Designing a minibinder against an Mss4-like protein

The target is an Mss4-like protein from Coniochaeta sp. 2T2.1.

Target sequence: MIICGVCFLFINSHPTPRAPRLDFRRQFYQFLKAHIRMPSGSCLCTSVKYTFTGDPVGKALCHCNECKKLTSSVFGYYLLVPRQNLHLTAGEPKDFTFKHKSGFNVRVMFCPDCGTRLYKEFDREQEKDMFFVLAGSLDELDIVGHKPDLELWTTEKVGWLPAVEGAGQFTQFT

Starting binder: GMSPMEEAIQSIMAALTTEKDQMLAMYNLSRADKAHKAGDKKKYEAVKAEMRNNYPKVYNAVKDYI

Computed backbone of the complex, before any changes:
Amino acid sequence: MIICGVCFLFINSHPTPRAPRLDFRRQFYQFLKAHIRMPSGSCLCTSVKYTFTGDPVGKALCHCNECKKLTSSVFGYYLLVPRQNLHLTAGEPKDFTFKHKSGFNVRVMFCPDCGTRLYKEFDREQEKDMFFVLAGSLDELDIVGHKPDLELWTTEKVGWLPAVEGAGQFTQFT
Amino acid sequence: GMSPMEEAIQSIMAALTTEKDQMLAMYNLSRADKAHKAGDKKKYEAVKAEMRNNYPKVYNAVKDYI
């Protein structure tokens, strides 16, 4: 006798002969493990690892020349994650701070062994509660498969890159 | 110690102890996950808003993980 999966979950009066009964709390535990969002990231050598809870609140490309230096590339791609949601799970990053040409300080966390940049923060009021996670440090790249919401410092964007369709375009970051 | 994933799950299970609340969480999280995986941002935010408005106990237990 076959009962649909939902009906089986609601029926509490008819044990099946010789079959173990499923614990609803165990089913809920396994469901949560599969459905709550807790992405992980790491440096290239894996000595520094982190996780964050939930979804990033935003995704931004930054074309400023400082981000080119930080990444040794032509832009930086960042996931905006509240500070309280990011947790180190292995190792400890080293950091350095520089003053951005806009006048605020930027603190960058990186692996002391392999140099991978992992995330950064700013000291201005608008972003004081945010980490900007470098998207390339994520272990699972499905989040980075979604296009950015914003492009920042487009006045410094390399000329061969087209604008990302639908992304907000900002000549400078305010 | 417990992993951040295990801590999250234990926190949610401590907050949602009845089968009714657990089934509401499963239903709404499935809808949110489906919308998220489809890239349907409008639907994803709508599911979160429905959960916040109609099932605040469930929402408060899971909001940091969706």

Every structure and binding effect described here is computed, and none has been measured.

1. Q: What follows from p.Ile9Val in the binder's helix 1 and p.Asn28Phe in helix 2? A: The pair is predicted to be neutral, so the starting design remains the running best. The smaller Val9 still reaches the target's Tyr29, Leu32 and Lys33, while position 28 makes no lasting contact with either side chain.

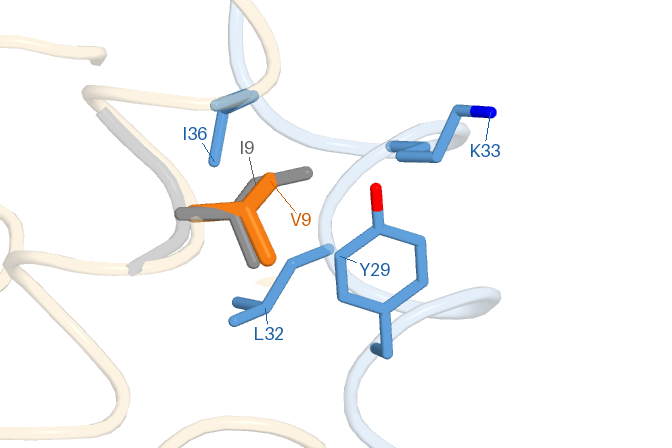
Binder p.Ile9Val beside target Tyr29, Leu32, Lys33 and Ile36, with the old side chain gray, the new one orange and target residues blue. In every panel, a dashed line is a polar contact in that particular model; some don't hold up in repeat predictions, and the text doesn't count them.

2. Q: How do p.Gln22Met, p.Leu29Met and p.His36Arg in helix 2 fare with p.Asp64Glu in the terminal loop? A: This mutant ranks higher and becomes the running best. Met22 adds target Arg25 to its contacts with Phe24 and Phe28, and Met29 extends from Phe31 to Leu32 and His35. Flexible methionines plausibly suit this aromatic surface, though no substitution is isolated. Meanwhile, Arg36 gives up a hydrogen bond to target Asp55 and sits near the like-charged Arg37, and Glu64 loses hydrogen bonds to Thr53 and Gly54.

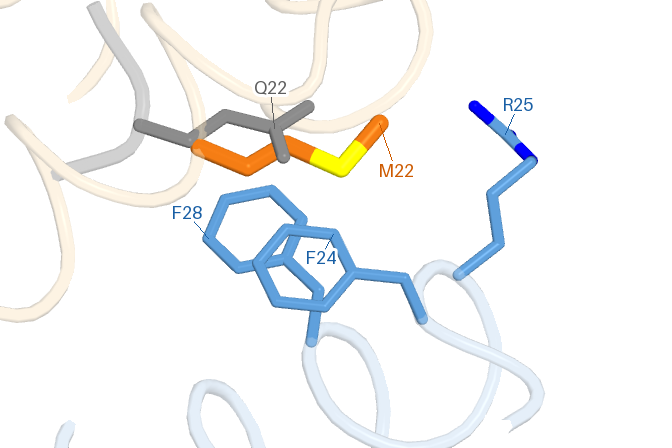
Binder p.Gln22Met with target Phe24, Arg25 and Phe28.

3. Q: What about p.Glu6Lys, p.Ala8Met, p.Tyr27Asn and p.Lys41Asn, spread over all three helices? A: The mutant underperforms in silico. Lys6 loses glutamate's hydrogen bond to target Tyr29, Asn27 lets go of Ile3, and Asn41 makes no stable contact. Met8 gains packing against target Met38 and Thr53, but the responsible change cannot be singled out.

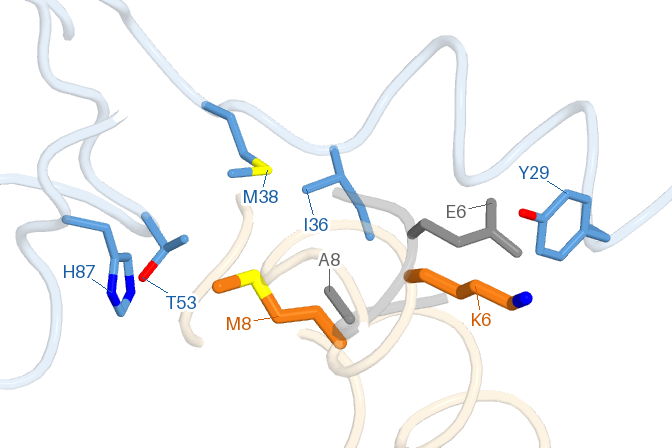
Binder p.Ala8Met and p.Glu6Lys with target Tyr29, Ile36, Met38, Thr53 and His87.

4. Q: What happens with p.Glu6Arg and p.Ile9Leu in helix 1? A: The ranking hardly moves, and neither is kept. Arg6 abandons target Tyr29, while Leu9 retains isoleucine's contacts and adds Ile36. Either the Glu6 hydrogen bond matters little or the extra packing offsets its loss.

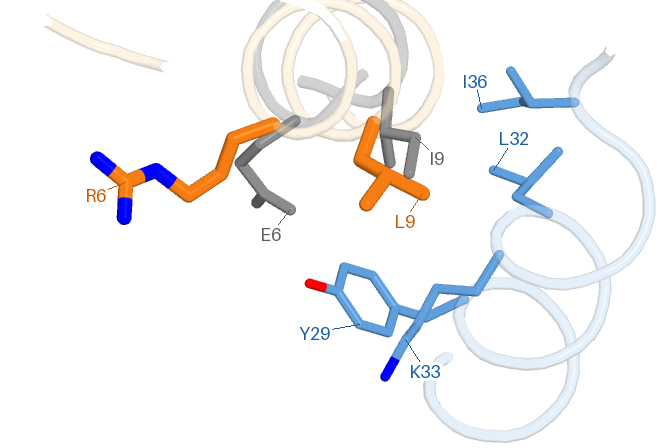
Binder p.Ile9Leu and p.Glu6Arg with target Tyr29, Leu32, Lys33 and Ile36.

5. Q: How does the model judge p.Tyr27Asp in helix 2 with p.Tyr44Lys in helix 3? A: They are predicted to be beneficial, and both enter the running best. Asp27 gives up target Ile3, but Lys44 forms a salt bridge with Asp55 where tyrosine had no lasting partner. Binder Arg36 also pairs with Asp142, and Met29 reaches Ile36. Matching positive charges to these acidic target residues may explain the gain.

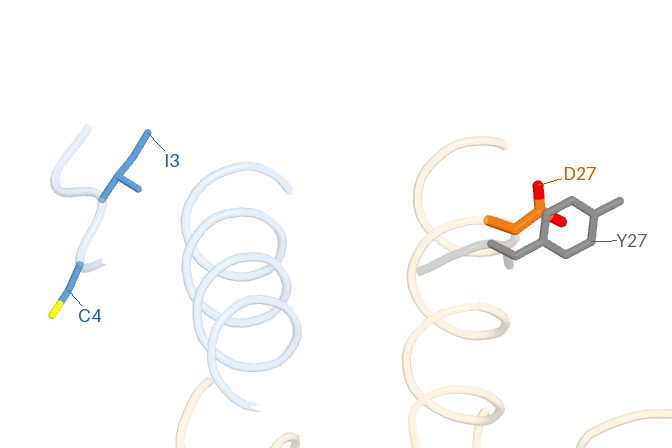
Binder p.Tyr27Asp with target Ile3 and Cys4.

6. Q: What do p.Glu19Gln and p.Asp27Gln do in helix 2? A: The mutant ranks about level, leaving the running best in place. Gln19 lies against target Phe24 as glutamate did, and position 27 stays unengaged, so neither negative charge seems essential.

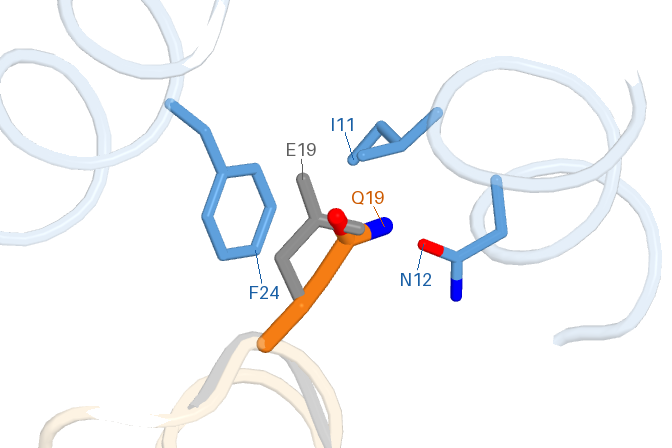
Binder p.Glu19Gln with target Ile11, Asn12 and Phe24, the old binder overlaid on the new pose.

7. Q: And p.Glu19Val, with p.Gly39His in the loop after helix 2? A: This mutant ranks far lower. Val19 still meets target Phe24, and His39 gains a hydrogen bond and packing with His146. However, the binder shifts, its Pro4 leaving target Thr89 and its Glu6 leaving Tyr29. Replacing a flexible loop glycine, or putting a β-branched valine in a helix, could be responsible.

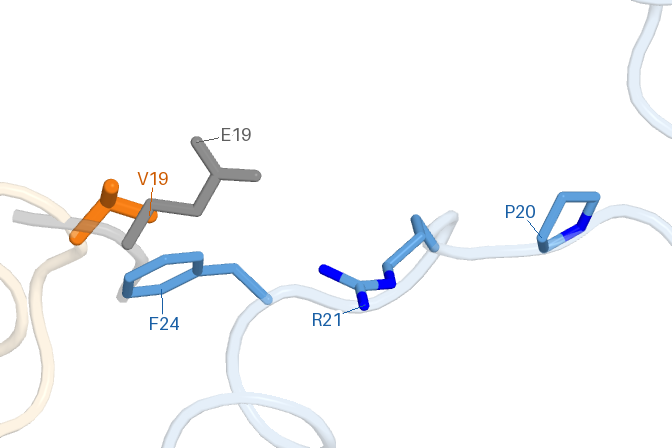
Binder p.Glu19Val with target Pro20, Arg21 and Phe24.

8. Q: What comes of p.Glu6Lys with p.Tyr65Ile in the terminal loop? A: The calculation strongly disfavors them. Tyr65 rests on target Ile36, Met38 and Thr53, and its backbone hydrogen-bonds to that of Arg37. Ile65 keeps only Ile36, and Lys6 loses Tyr29. Since mutant 4 tolerates losing that Tyr29 contact, suspicion falls mainly on position 65.

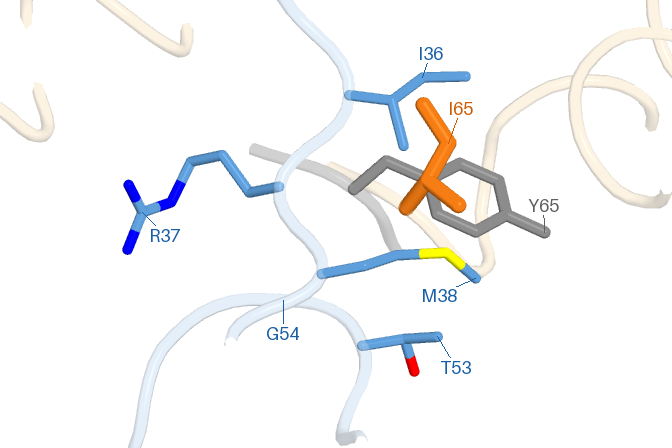
Binder p.Tyr65Ile with target Ile36, Arg37, Met38, Thr53 and Gly54.

9. Q: How about p.Met13Gln in helix 1 with p.Tyr65Asp? A: The mutant is less likely to bind, by the model. Polar Gln13 holds target Phe28 but releases Arg25, Tyr29 and Leu32. Asp65 preserves the backbone bond and the Ile36 contact, yet misses Met38 and Thr53. Both changes remove nonpolar surface, and either could be costly.

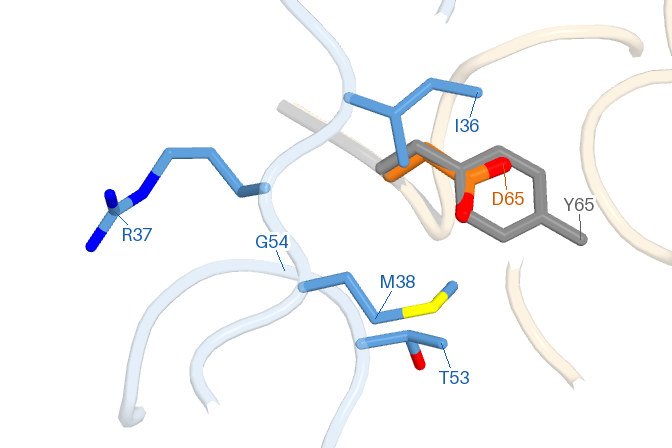
Binder p.Tyr65Asp with target Ile36, Arg37, Met38, Thr53 and Gly54.

10. Q: What is the effect of p.Ala38Leu in helix 2 with p.Glu64Ser? A: It is predicted to be neutral, and neither is adopted. Leu38 only grazes target His146, like alanine. In the running best, Glu64 has a backbone hydrogen bond to target Gly54, and serine keeps it, as a main-chain interaction allows.

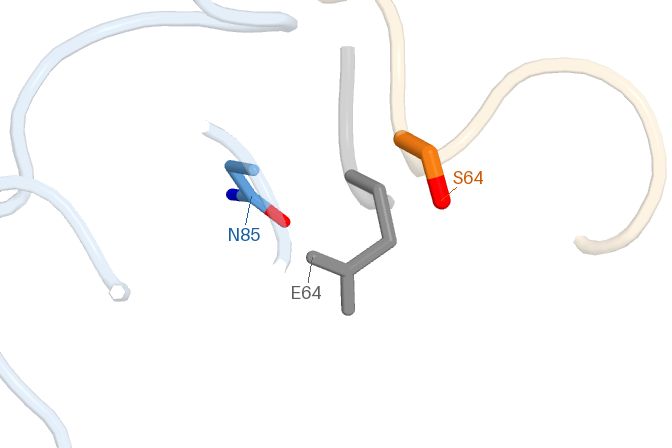
Binder p.Glu64Ser with target Asn85.

11. Q: Where do the loop substitutions p.Glu64Ala and p.Tyr65Arg leave the design? A: It underperforms by a wide margin in silico. The backbone bonds to target Gly54 and Arg37 both disappear, and Arg65 contacts only Ile36. Binder Met13 and Met29 also lose packing, suggesting that the loop helps seat the helices.

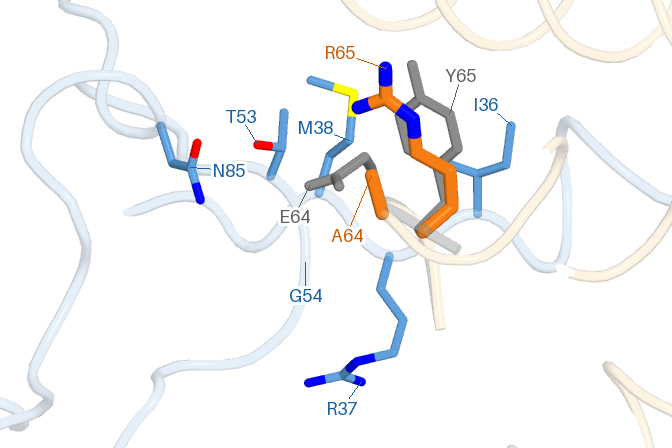
Binder p.Tyr65Arg and p.Glu64Ala with target Ile36, Arg37, Met38, Thr53, Gly54 and Asn85.

12. Q: What if p.Ile9Leu accompanies p.Arg36Leu in helix 2? A: The mutant ranks lower. Leu9 again adds target Ile36, while Leu36 touches Arg37 and Asp55 but cannot form the salt bridge with Asp142. Because Leu9 is tolerated in mutant 4, the missing charge is the likelier cause, though binder Glu6 and Met29 lose contacts too.

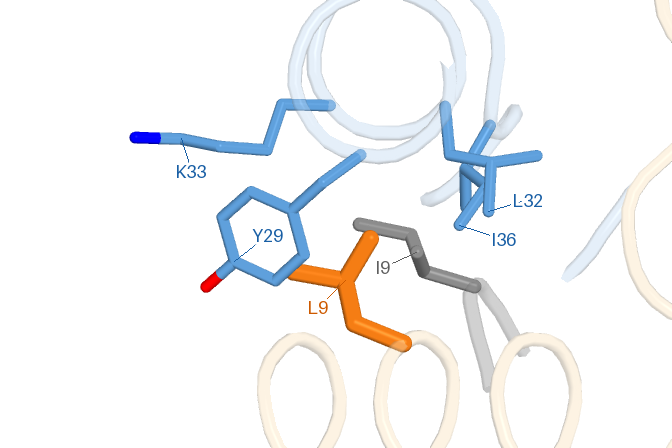
Binder p.Ile9Leu with target Tyr29, Leu32, Lys33 and Ile36.

13. Q: How do p.Pro4Met in helix 1 and p.Asp33Gln in helix 2 perform? A: The calculation favors this mutant, which becomes the running best. Met4 exchanges proline's contact with target Thr89 for Thr51 and His87, both on strands. Gln33 stays against His35 and adds hydrogen bonds to it and to the backbone of Ala34. Glutamine's longer reach and amide donor plausibly help, though the credit cannot be divided.

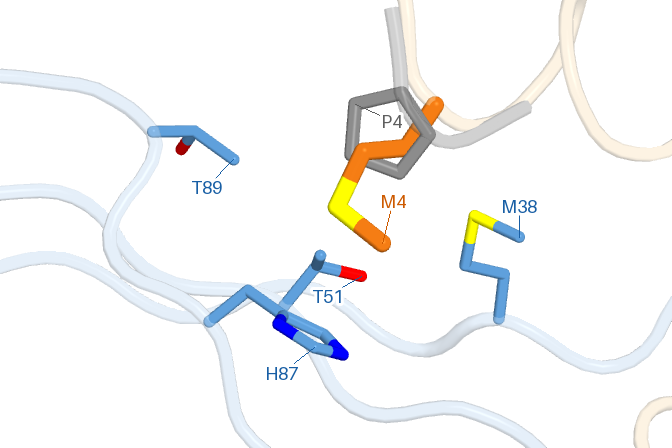
Binder p.Pro4Met with target Met38, Thr51, His87 and Thr89.

14. Q: What results from p.Glu64Ser with p.Tyr65Gly? A: The pair is predicted to be strongly deleterious. The backbone bonds to target Gly54 and Arg37 survive, but glycine offers no side chain to Ile36, Met38 or Thr53. With Ser64 tolerated in mutant 10, this points to the tyrosine side chain itself.

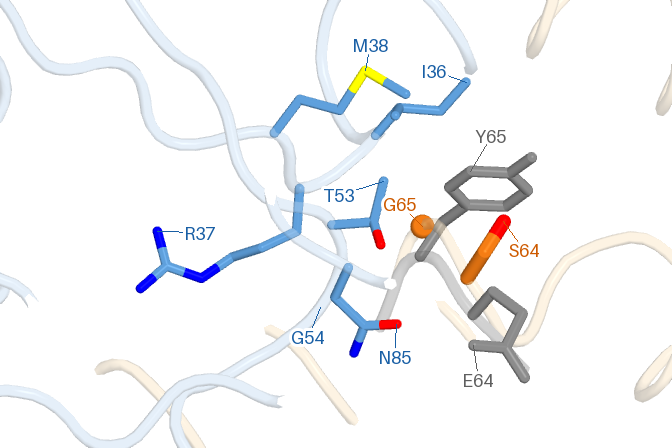
Binder p.Tyr65Gly and p.Glu64Ser with target Ile36, Arg37, Met38, Thr53, Gly54 and Asn85.

15. Q: What about p.Met22Ile and p.Arg36Gln in helix 2? A: This mutant underperforms in silico. Ile22 retains target Phe24 and Phe28, although binder Met26 slips off Phe24. Uncharged Gln36 keeps Arg37 but loses Asp55 and the Asp142 salt bridge. The result echoes mutant 12, without clearing Ile22.

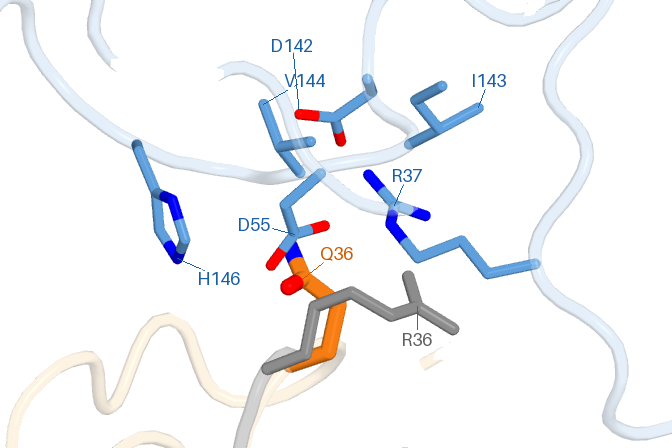
Binder p.Arg36Gln with target Arg37, Asp55, Asp142, Ile143, Val144 and His146.

16. Q: How do p.Met22Leu and p.Lys37Glu in helix 2 combine with p.Lys41Trp in helix 3 and p.Tyr65Val? A: The calculation disfavors the combination. Leu22 keeps both target phenylalanines, and Trp41 gains Asp55 and His146. However, Glu37 loses a backbone hydrogen bond to His146, Val65 misses Met38, and binder Arg36 switches its salt bridge from Asp142 to Asp55. These effects cannot be separated.

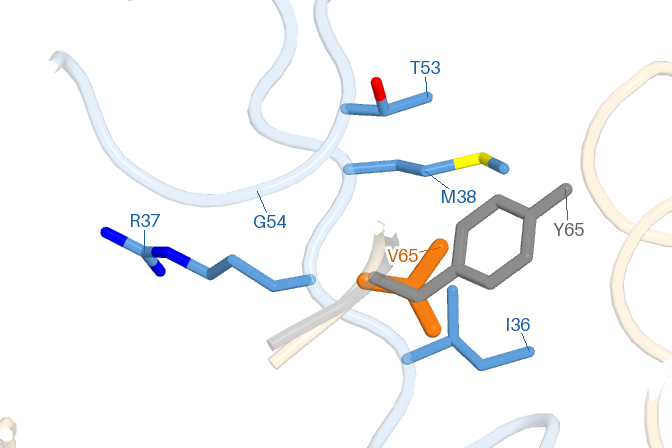
Binder p.Tyr65Val with target Ile36, Arg37, Met38, Thr53 and Gly54.

17. Q: What follows from p.Lys41Ala with p.Tyr65Glu? A: By the model, this mutant is much less likely to bind. Lys41 only brushed target Val57, so alanine probably forfeits little. Glu65 retains Ile36 but loses Met38, Thr53 and the backbone bond to Arg37, while binder Ile12 and Met29 come away from Ile36. Again, losing the aromatic ring seems the likelier cause.

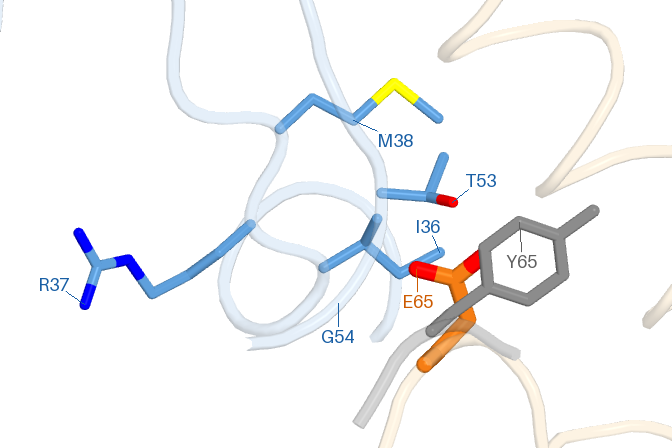
Binder p.Tyr65Glu with target Ile36, Arg37, Met38, Thr53 and Gly54.

The best design overall is mutant 13, which also carries the substitutions of mutants 2 and 5. It ranks far higher than the starting binder, and its interface is predicted with confidence.

Final binder: GMSMMEEAIQSIMAALTTEKDMMLAMDNMSRAQKARKAGDKKKKEAVKAEMRNNYPKVYNAVKEYI

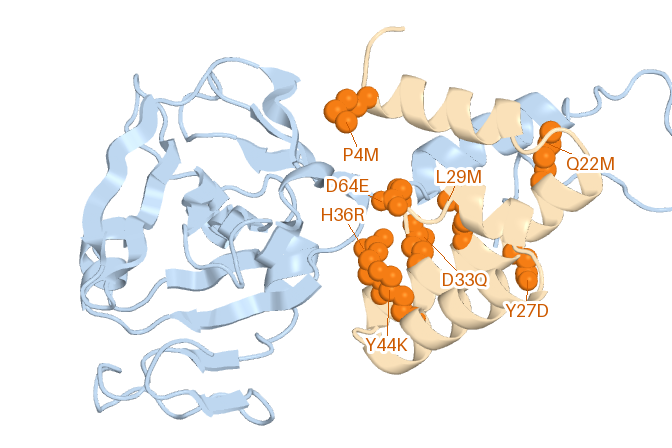
The whole final complex, with the target pale blue, the binder pale orange and side chains that differ from the start as orange spheres.

The predictions favor nonpolar side chains over the target's helical surface from Phe24 to Leu32 and on to Ile36 and Met38. Binder Met5, Ile9, Ile12, Met13, Met22, Met23, Met26 and Met29 supply this cover, with Met4 reaching target Thr51 and His87. Around it, the favored binder has Gln33 hydrogen-bonding to target Ala34 and His35, and positive charges at 36 and 44 facing Asp142 and Asp55. The clearest preference is for tyrosine at binder position 65, spanning target Ile36, Met38 and Thr53: every mutant replacing it ranks lower, though each carries other substitutions.

Binder positions 9, 27 and 64 appear more accommodating. The calculations argue against replacing Tyr65 with small, aliphatic or charged residues, removing the charge at 36, or combining Val19 with His39, which displaces the binder.